# Nanobody replacements against an actinomycete Knr4/Smi1-like protein

The target was a Knr4/Smi1-like domain-containing protein from Actinomycetes.

Target sequence: MVGKRWWTVMEFGEFDALVLRTREGLRTQDYPEGFFPFDSWRSSEEEIERVEQELDVRLPGQYKEFMVRHGGGAFLFVDLLPVVAPGPRAEDLVSVNRDSLRETGFLAVAPVGTGDWWGFTLTGTECDEAVDLRSHDDGLREREAPGFLDFLVRHGLGCDS

Starting nanobody, numbered sequentially: QVQLVESGGGLVQAGGSLRLSCAASRRTSSISLMAWFRQAPGKEREFVAKIILSTGATTYGDSVKGRFTISRDNAEYLVYLQMDSLKPEDTAVYYCAAEARIYIGGRLVPQVYWGQGTQVTVSS

The two are predicted to dock like this:
């Protein structure tokens, strides 16, 4: 108990268990198969590397592993940009960030729905591991979670981590 | 409460095209995604397509991929299903659906709403 409260950044083992439990709980609500609120638009490591080169950034390790294992799209209460769009009209990591990244120092990964974005703050070309909220009104940032999996548990699954 | 209104159904010859529309009420700013389903007589309801309104990302059922296109307009909460290369097996009632994120008992929950459906009949 003590170690988890003070030292634990969410790890994939614990994260995957929470996701499975949440998905099982939702299936009792008779969701239509294709409408189930978890998508899986996965990206290959090669596709992710190409996007990192195109944007001239280094993405956080948890984010990259998540996109390989789970993928973008709906994650219950959060809509994640796919790394590469599944079609020509869809937004993806590149299309949303290409023109704003240098100006803002911020890589957007999920829209809040108010014009604000959740994403990673950059230092040089390196994305911070923490997830911040960037306000569209003034560009101010607020720390939302210490890592991408913690963010998904808190805002996607609606759990306290 | 979300209200969904479908339009554009009808009779079309095989090989033809048809465009369905679905409008959601303005009180539905909490809608996160919209989708089309269909149900042929004696069969279970089948997923056709969905679109995440915030990103434009789309997903298609295997039986319609490459022939159908779901899209949104810039006004939001209005989606279309463009159906090309129609086949007799596409004959069904097509239902619009939406997921809204609403508070129930102080918790945020996803809630699915359905339209009344519109008939599409494809003659050989």
């Amino acid at each position: 108990m003590v170690g988890k409260r003070w030292w634990t950044v969410m790890e994939f083992g614990e994260f995957d268990a929470l996701v499975l439990r949440t998905r099982e709980g939702l299936r009792t609500q008779d969701y239509p198969e294709g409408f189930f609120p978890f998508d899986s638009w996965r990206s290959s490591e090669e596709e992710i590397e190409r996007v990192e080169q195109e944007l001239d950034v280094r993405l956080p390790g948890q984010y990259k592993e998540f996109m390989v294992r789970h993928g973008g799209g709906a994650f219950l209460f959060v809509d994640l940009l796919p790394v590469v769009a599944p079609g020509p009209r869809a937004e993806d990591l590149v299309s949303v960030n290409r023109d704003s990244l240098r100006e803002t120092g911020f890589l957007a990964v999920a829209p809040v729905g108010t014009g604000d974005w959740w994403g990673f703050t950059l230092t040089g070309t390196e994305c911070d591991e923490a997830v911040d909220l960037r306000s569209h009104d003034d560009g101010l940032r607020e720390r939302e979670a210490p890592g991408f999996l913690d963010f998904l548990v808190r805002h996607g699954l609606g759990c306290d981590s | 409460q979300v209200q969904l209104v479908e339009s554009g159904g009808g009779l079309v010859q095989a090989g033809g095209s048809l465009r369905l529309s679905c409008a959601a009420s303005r009180r539905t700013s909490s809608i996160s995604l919209m989708a089309w389903f269909r149900q042929a007589p004696g069969k279970e309801r089948e997923f056709v397509a969905k679109i995440i309104l915030s990103t434009g990302a789309t997903t298609y059922g295997d039986s319609v991929k490459g022939r159908f296109t779901i899209s949104r307009d810039n006004a939001e909460y209005l989606v279309y299903l463009q159906m090309d290369s129609l086949k007799p097996e596409d004959t069904a009632v097509y239902y619009c659906a939406a997921e809204a994120r609403i508070y129930i008992g102080g918790r945020l929950v996803p809630q699915v709403y359905w339209g009344q459906g519109t008939q599409v009949t494809v003659s050989s």

The structures and binding effects described here were inferred by computation, not observed in experiments.

## Step 1: R101->V

In the starting design, the first reference, CDR3 residue R101 formed a salt bridge with target D79, lay against F77 and hydrogen-bonded to the backbone of L76 and F77. Replacing it with valine decreased predicted affinity. The variant could not be placed reliably on the target, probably because valine's side chain can make none of those polar bonds.

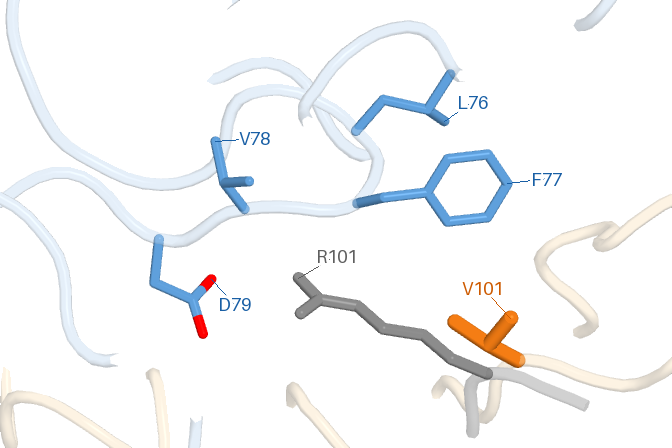
R101->V, with the old side chain in gray, the new one in orange, and target L76, F77, V78 and D79 in blue. Throughout, dashed lines are the polar contacts of just the one model drawn; a bond that most other predictions lack is treated as absent in the text.

## Step 2: R101->L

The same arginine, bonded to target L76, F77 and D79, was changed to leucine. Predicted affinity again decreased, and the binding geometry was uncertain. A longer hydrocarbon apparently could not stand in for arginine's charge and hydrogen bonds, so R101 stayed.

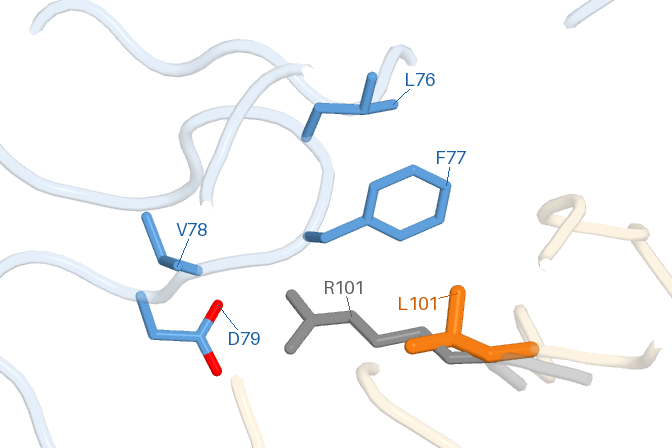
R101->L beside target L76, F77, V78 and D79.

## Step 3: E99->G

Glycine replaced CDR3 residue E99, which rested against target F35. Predicted affinity was essentially unchanged, and the reference was retained. G99 only grazed F35, suggesting that the glutamate side chain had offered little net benefit.

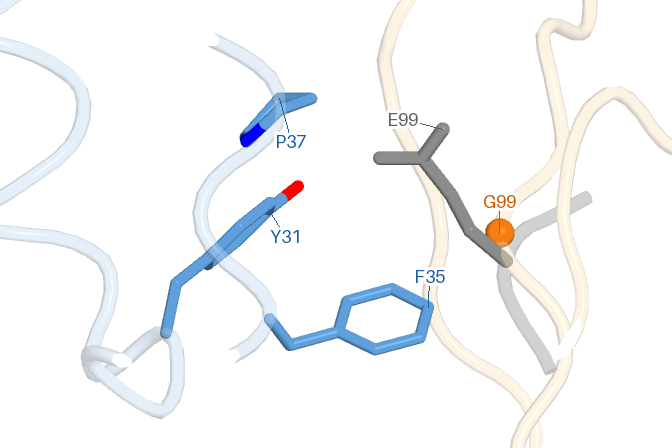
E99->G with target Y31, F35 and P37.

## Step 4: A98->P

A98 in CDR3, in marginal contact with target F35, became proline. The replacement decreased predicted affinity and was dropped. No dependable complex emerged. So faint a contact did not explain the loss, but proline removes a backbone hydrogen-bond donor and may have distorted the base of CDR3.

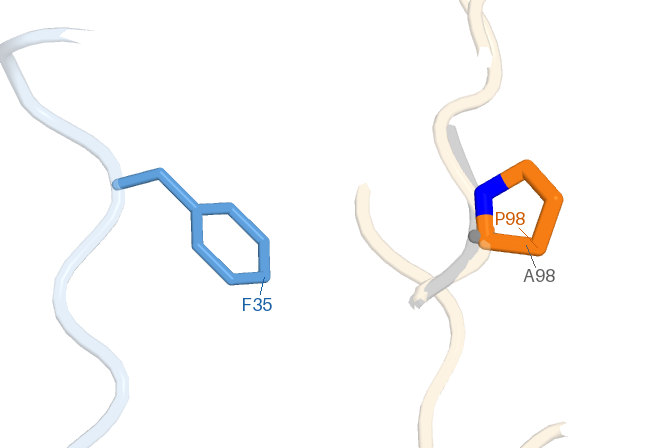
A98->P near target F35.

## Step 5: G56->A

CDR2 residue G56, which skimmed target R89 and A90, was replaced with alanine. Predicted affinity held about level, and glycine was kept. A56 made the same light contacts, while binder F47 gained contact with target E33 and binder T55 lost target L81. The methyl group seemed to be tolerated without adding much.

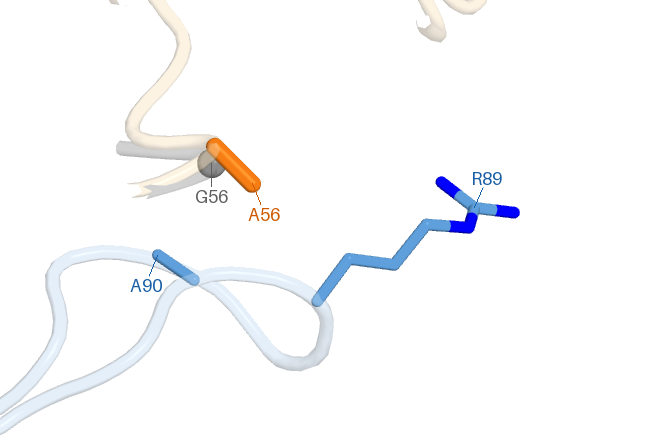
G56->A next to target R89 and A90.

## Step 6: T58->V

Valine took the place of CDR2 residue T58, at the fringe of target W41 and P86. There was no appreciable change in predicted affinity, so the reference stood. V58 was equally peripheral, which probably explained why exchanging a hydroxyl for a methyl mattered little.

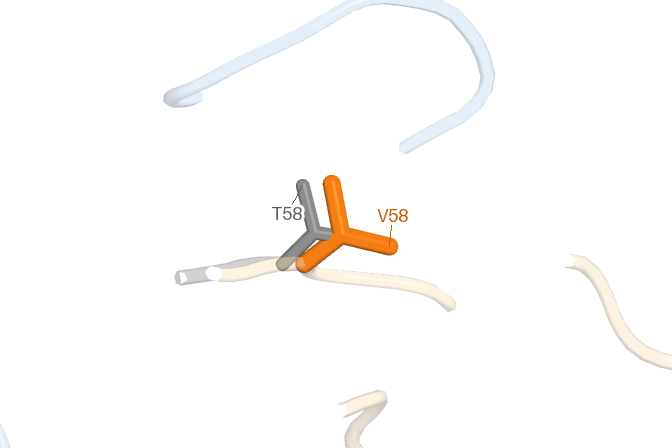
T58->V, with no target residue near enough to be drawn.

## Step 7: G56->D

Binder G56, lightly touching target R89 and A90, was changed to aspartate. Predicted affinity decreased, and the variant was set aside. It had no well-defined bound position, despite the positive charge nearby. Since alanine had been tolerated, aspartate's charge or bulk was a likelier cause than the loss of glycine's flexibility.

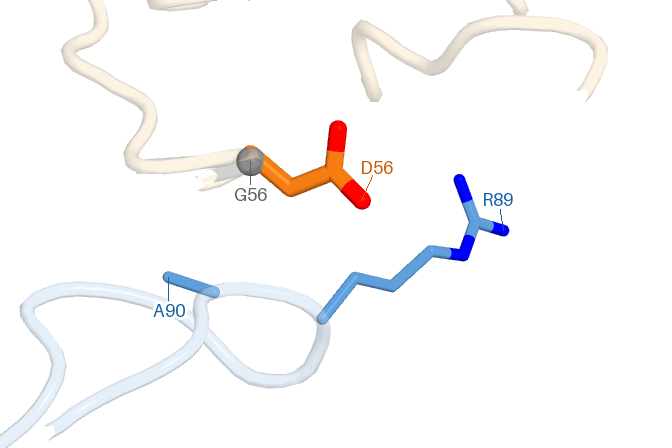
G56->D next to target R89 and A90.

## Step 8: I52->V

I52 in CDR2, which contacted target W41, G73, A74 and D79, was shortened to valine. This left predicted affinity about the same, and isoleucine remained. V52 kept only the D79 contact, so the others appeared to contribute little.

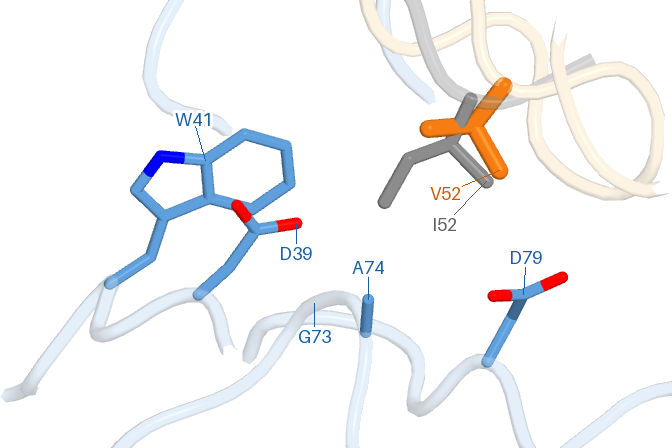
I52->V among target D39, W41, G73, A74 and D79.

## Step 9: T55->L

Leucine replaced CDR2 residue T55, which lay against target L81 and P111 and shared a backbone-to-backbone hydrogen bond with E91. Predicted affinity increased greatly, and the variant became the reference.

L55 preserved those interactions and also reached target D79 and L80. Elsewhere, binder E99 gained a hydrogen bond to target Y31. The larger nonpolar side chain probably covered the hydrophobic surface around L81 and P111 more fully while leaving the backbone pairing intact.

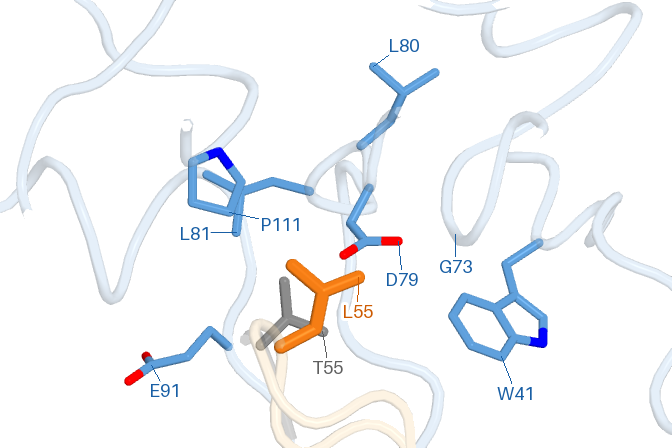
T55->L with target W41, G73, D79, L80, L81, E91 and P111.

## Step 10: A97->D

In the reference carrying L55, CDR3 residue A97 sat against target F35 and was changed to aspartate. A large decrease in predicted affinity followed, and alanine was retained. No reliable bound arrangement was found. Binder L33, A35 and F37 also surrounded target F35, so the replacement likely forced a charge into a tight, nonpolar pocket.

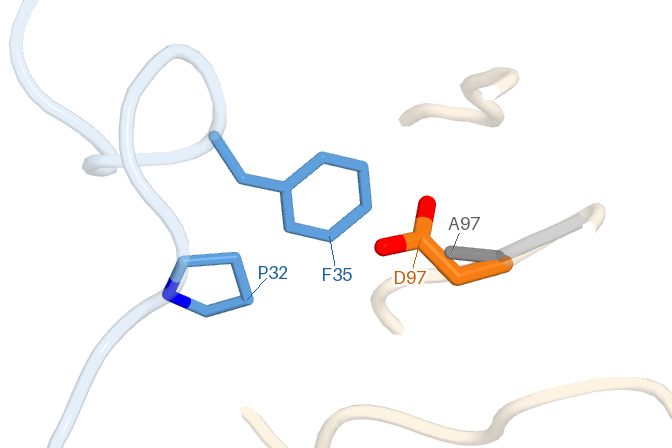
A97->D, with the variant laid onto the earlier design's pose beside target P32 and F35.

## Step 11: L108->S

L108 in CDR3, which leaned on target F77, became serine. Predicted affinity decreased, so L108 stayed. Serine still touched F77, but binder P110 lost its packing against target Y31. A small polar side chain probably covered the aromatic ring less well and gave this stretch of CDR3 less support.

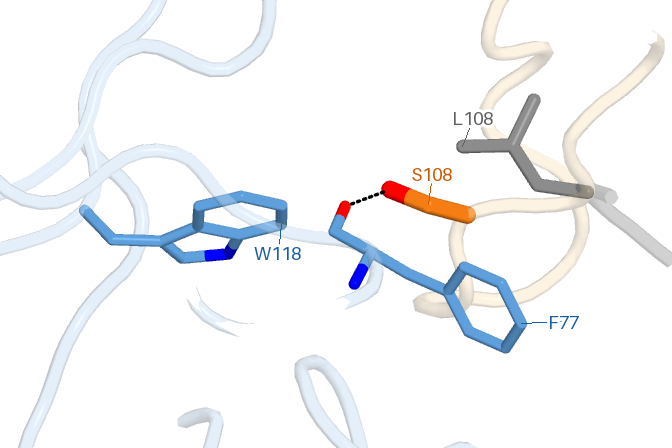
L108->S, with the old binder laid onto the new pose beside target F77 and W118.

## Step 12: A57->I

Isoleucine replaced CDR2 residue A57, whose contact was with target W41. The replacement increased predicted affinity and joined L55 in the reference.

I57 held W41 and extended to target P82 and P86, while binder I52 lost its W41 contact. Tryptophan and proline rings offer nonpolar surfaces, and isoleucine plausibly bridged a gap between them that alanine was too short to span.

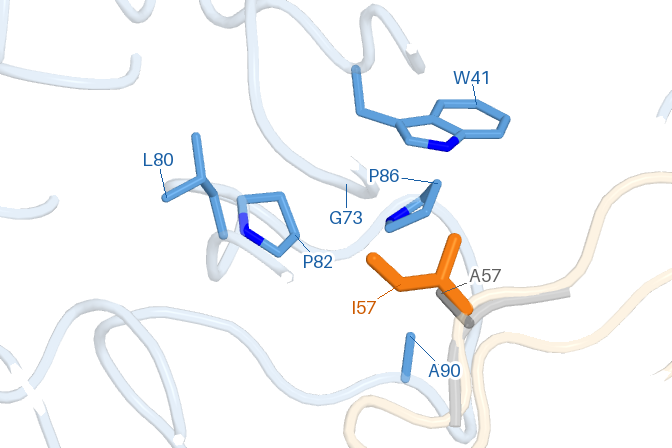
A57->I with target W41, G73, L80, P82, P86 and A90.

## Step 13: L55->N

Binder L55, which contacted target D79, L80, L81 and P111 and paired with the E91 backbone, was changed to asparagine. Predicted affinity decreased sharply, and leucine was kept. The complex could no longer be modelled with confidence. Asparagine is close to leucine in size but polar, which suggested that the gain over threonine had depended on hydrophobicity and not on bulk alone.

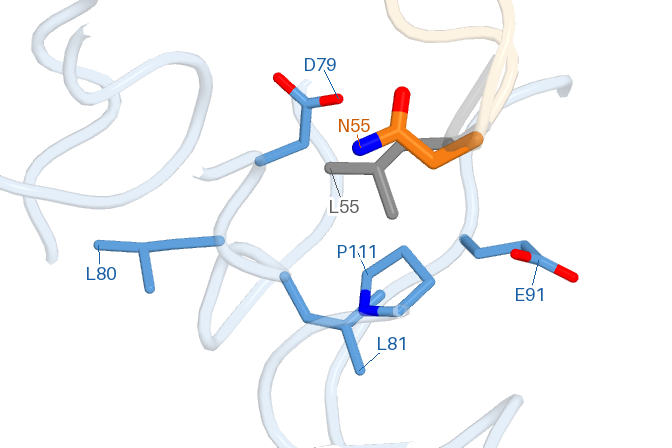
L55->N with target D79, L80, L81, E91 and P111.

## Step 14: E99->I

Binder E99, which in the current reference only brushed target Y31, F35 and P37, was replaced with isoleucine. Predicted affinity increased, and I99 was carried forward with L55 and I57.

I99 fitted against target Y31, F35, F36 and P37. Binder L33, K50 and L55 gained contacts with target A74, F35 and G73, respectively, while packing was lost between binder P110 and target Y31 and between binder V112 and target F35. Removing the glutamate with glycine had changed little in the starting design, so the benefit probably came from filling this nonpolar site.

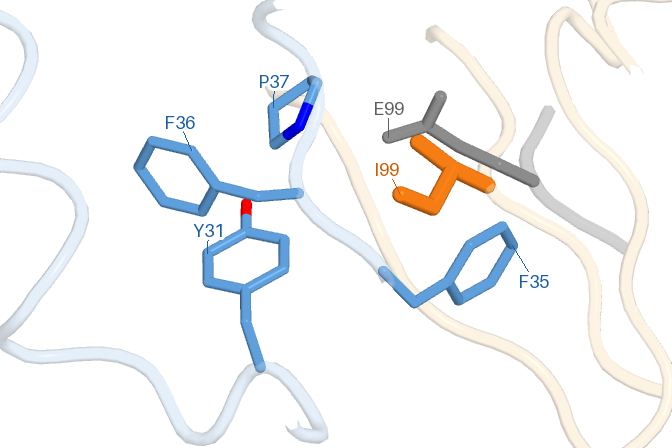
E99->I with target Y31, F35, F36 and P37.

## Step 15: I99->L

Binder I99, set against target Y31, F35, F36 and P37, was exchanged for its isomer leucine. The result was a decrease in predicted affinity. L99 retained only F35, and the contact shifts that had accompanied isoleucine elsewhere were reversed. Shape thus appeared to matter, with isoleucine's branch near the backbone suiting the site better.

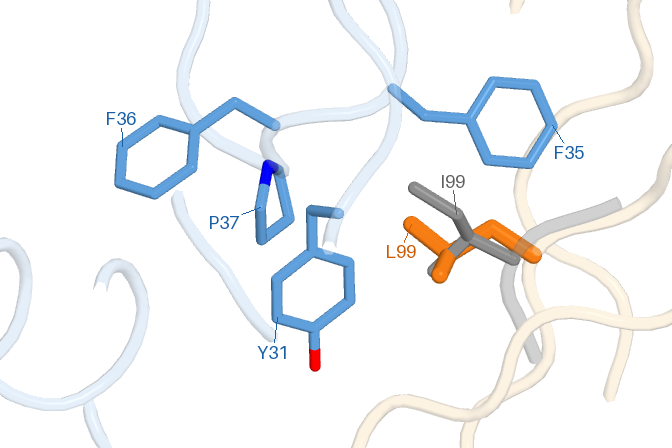
I99->L with target Y31, F35, F36 and P37.

## The design with T55->L, A57->I and E99->I

The best design combined these three replacements. Its predicted affinity was far higher than that of the starting nanobody, and its interface was modelled with confidence.

Final sequence: QVQLVESGGGLVQAGGSLRLSCAASRRTSSISLMAWFRQAPGKEREFVAKIILSLGITTYGDSVKGRFTISRDNAEYLVYLQMDSLKPEDTAVYYCAAIARIYIGGRLVPQVYWGQGTQVTVSS

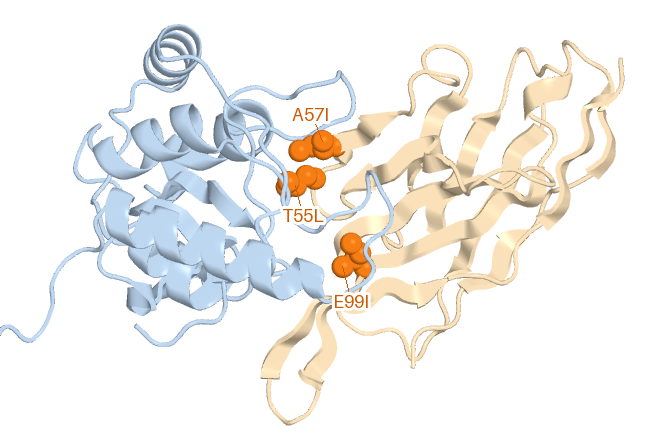
The whole final complex, with the target in pale blue, the binder in pale orange, and the side chains from T55->L, A57->I and E99->I as orange spheres.

## What the predictions favored

The predictions favored well-fitted nonpolar side chains against the target's loops. In CDR2, that meant leucine at 55 against target L81 and P111, with its backbone bonded to E91, and isoleucine at 57 across target W41, P82 and P86. In CDR3, they favored isoleucine at 99 and a small, uncharged A97 around target F35, along with L108 against target F77.

R101 appeared to be the polar anchor, engaging target D79 and the L76 and F77 backbone. The salt bridge from binder K50 to target D39 and the hydrogen bond from binder S54 to target D79 persisted but were never tested. Binder positions 52, 56 and 58 accepted conservative replacements without gain.

The predictions argued against aliphatic residues at 101, aspartate at 56 or 97, proline at 98, leucine in place of I99, and small polar side chains at 55 or 108.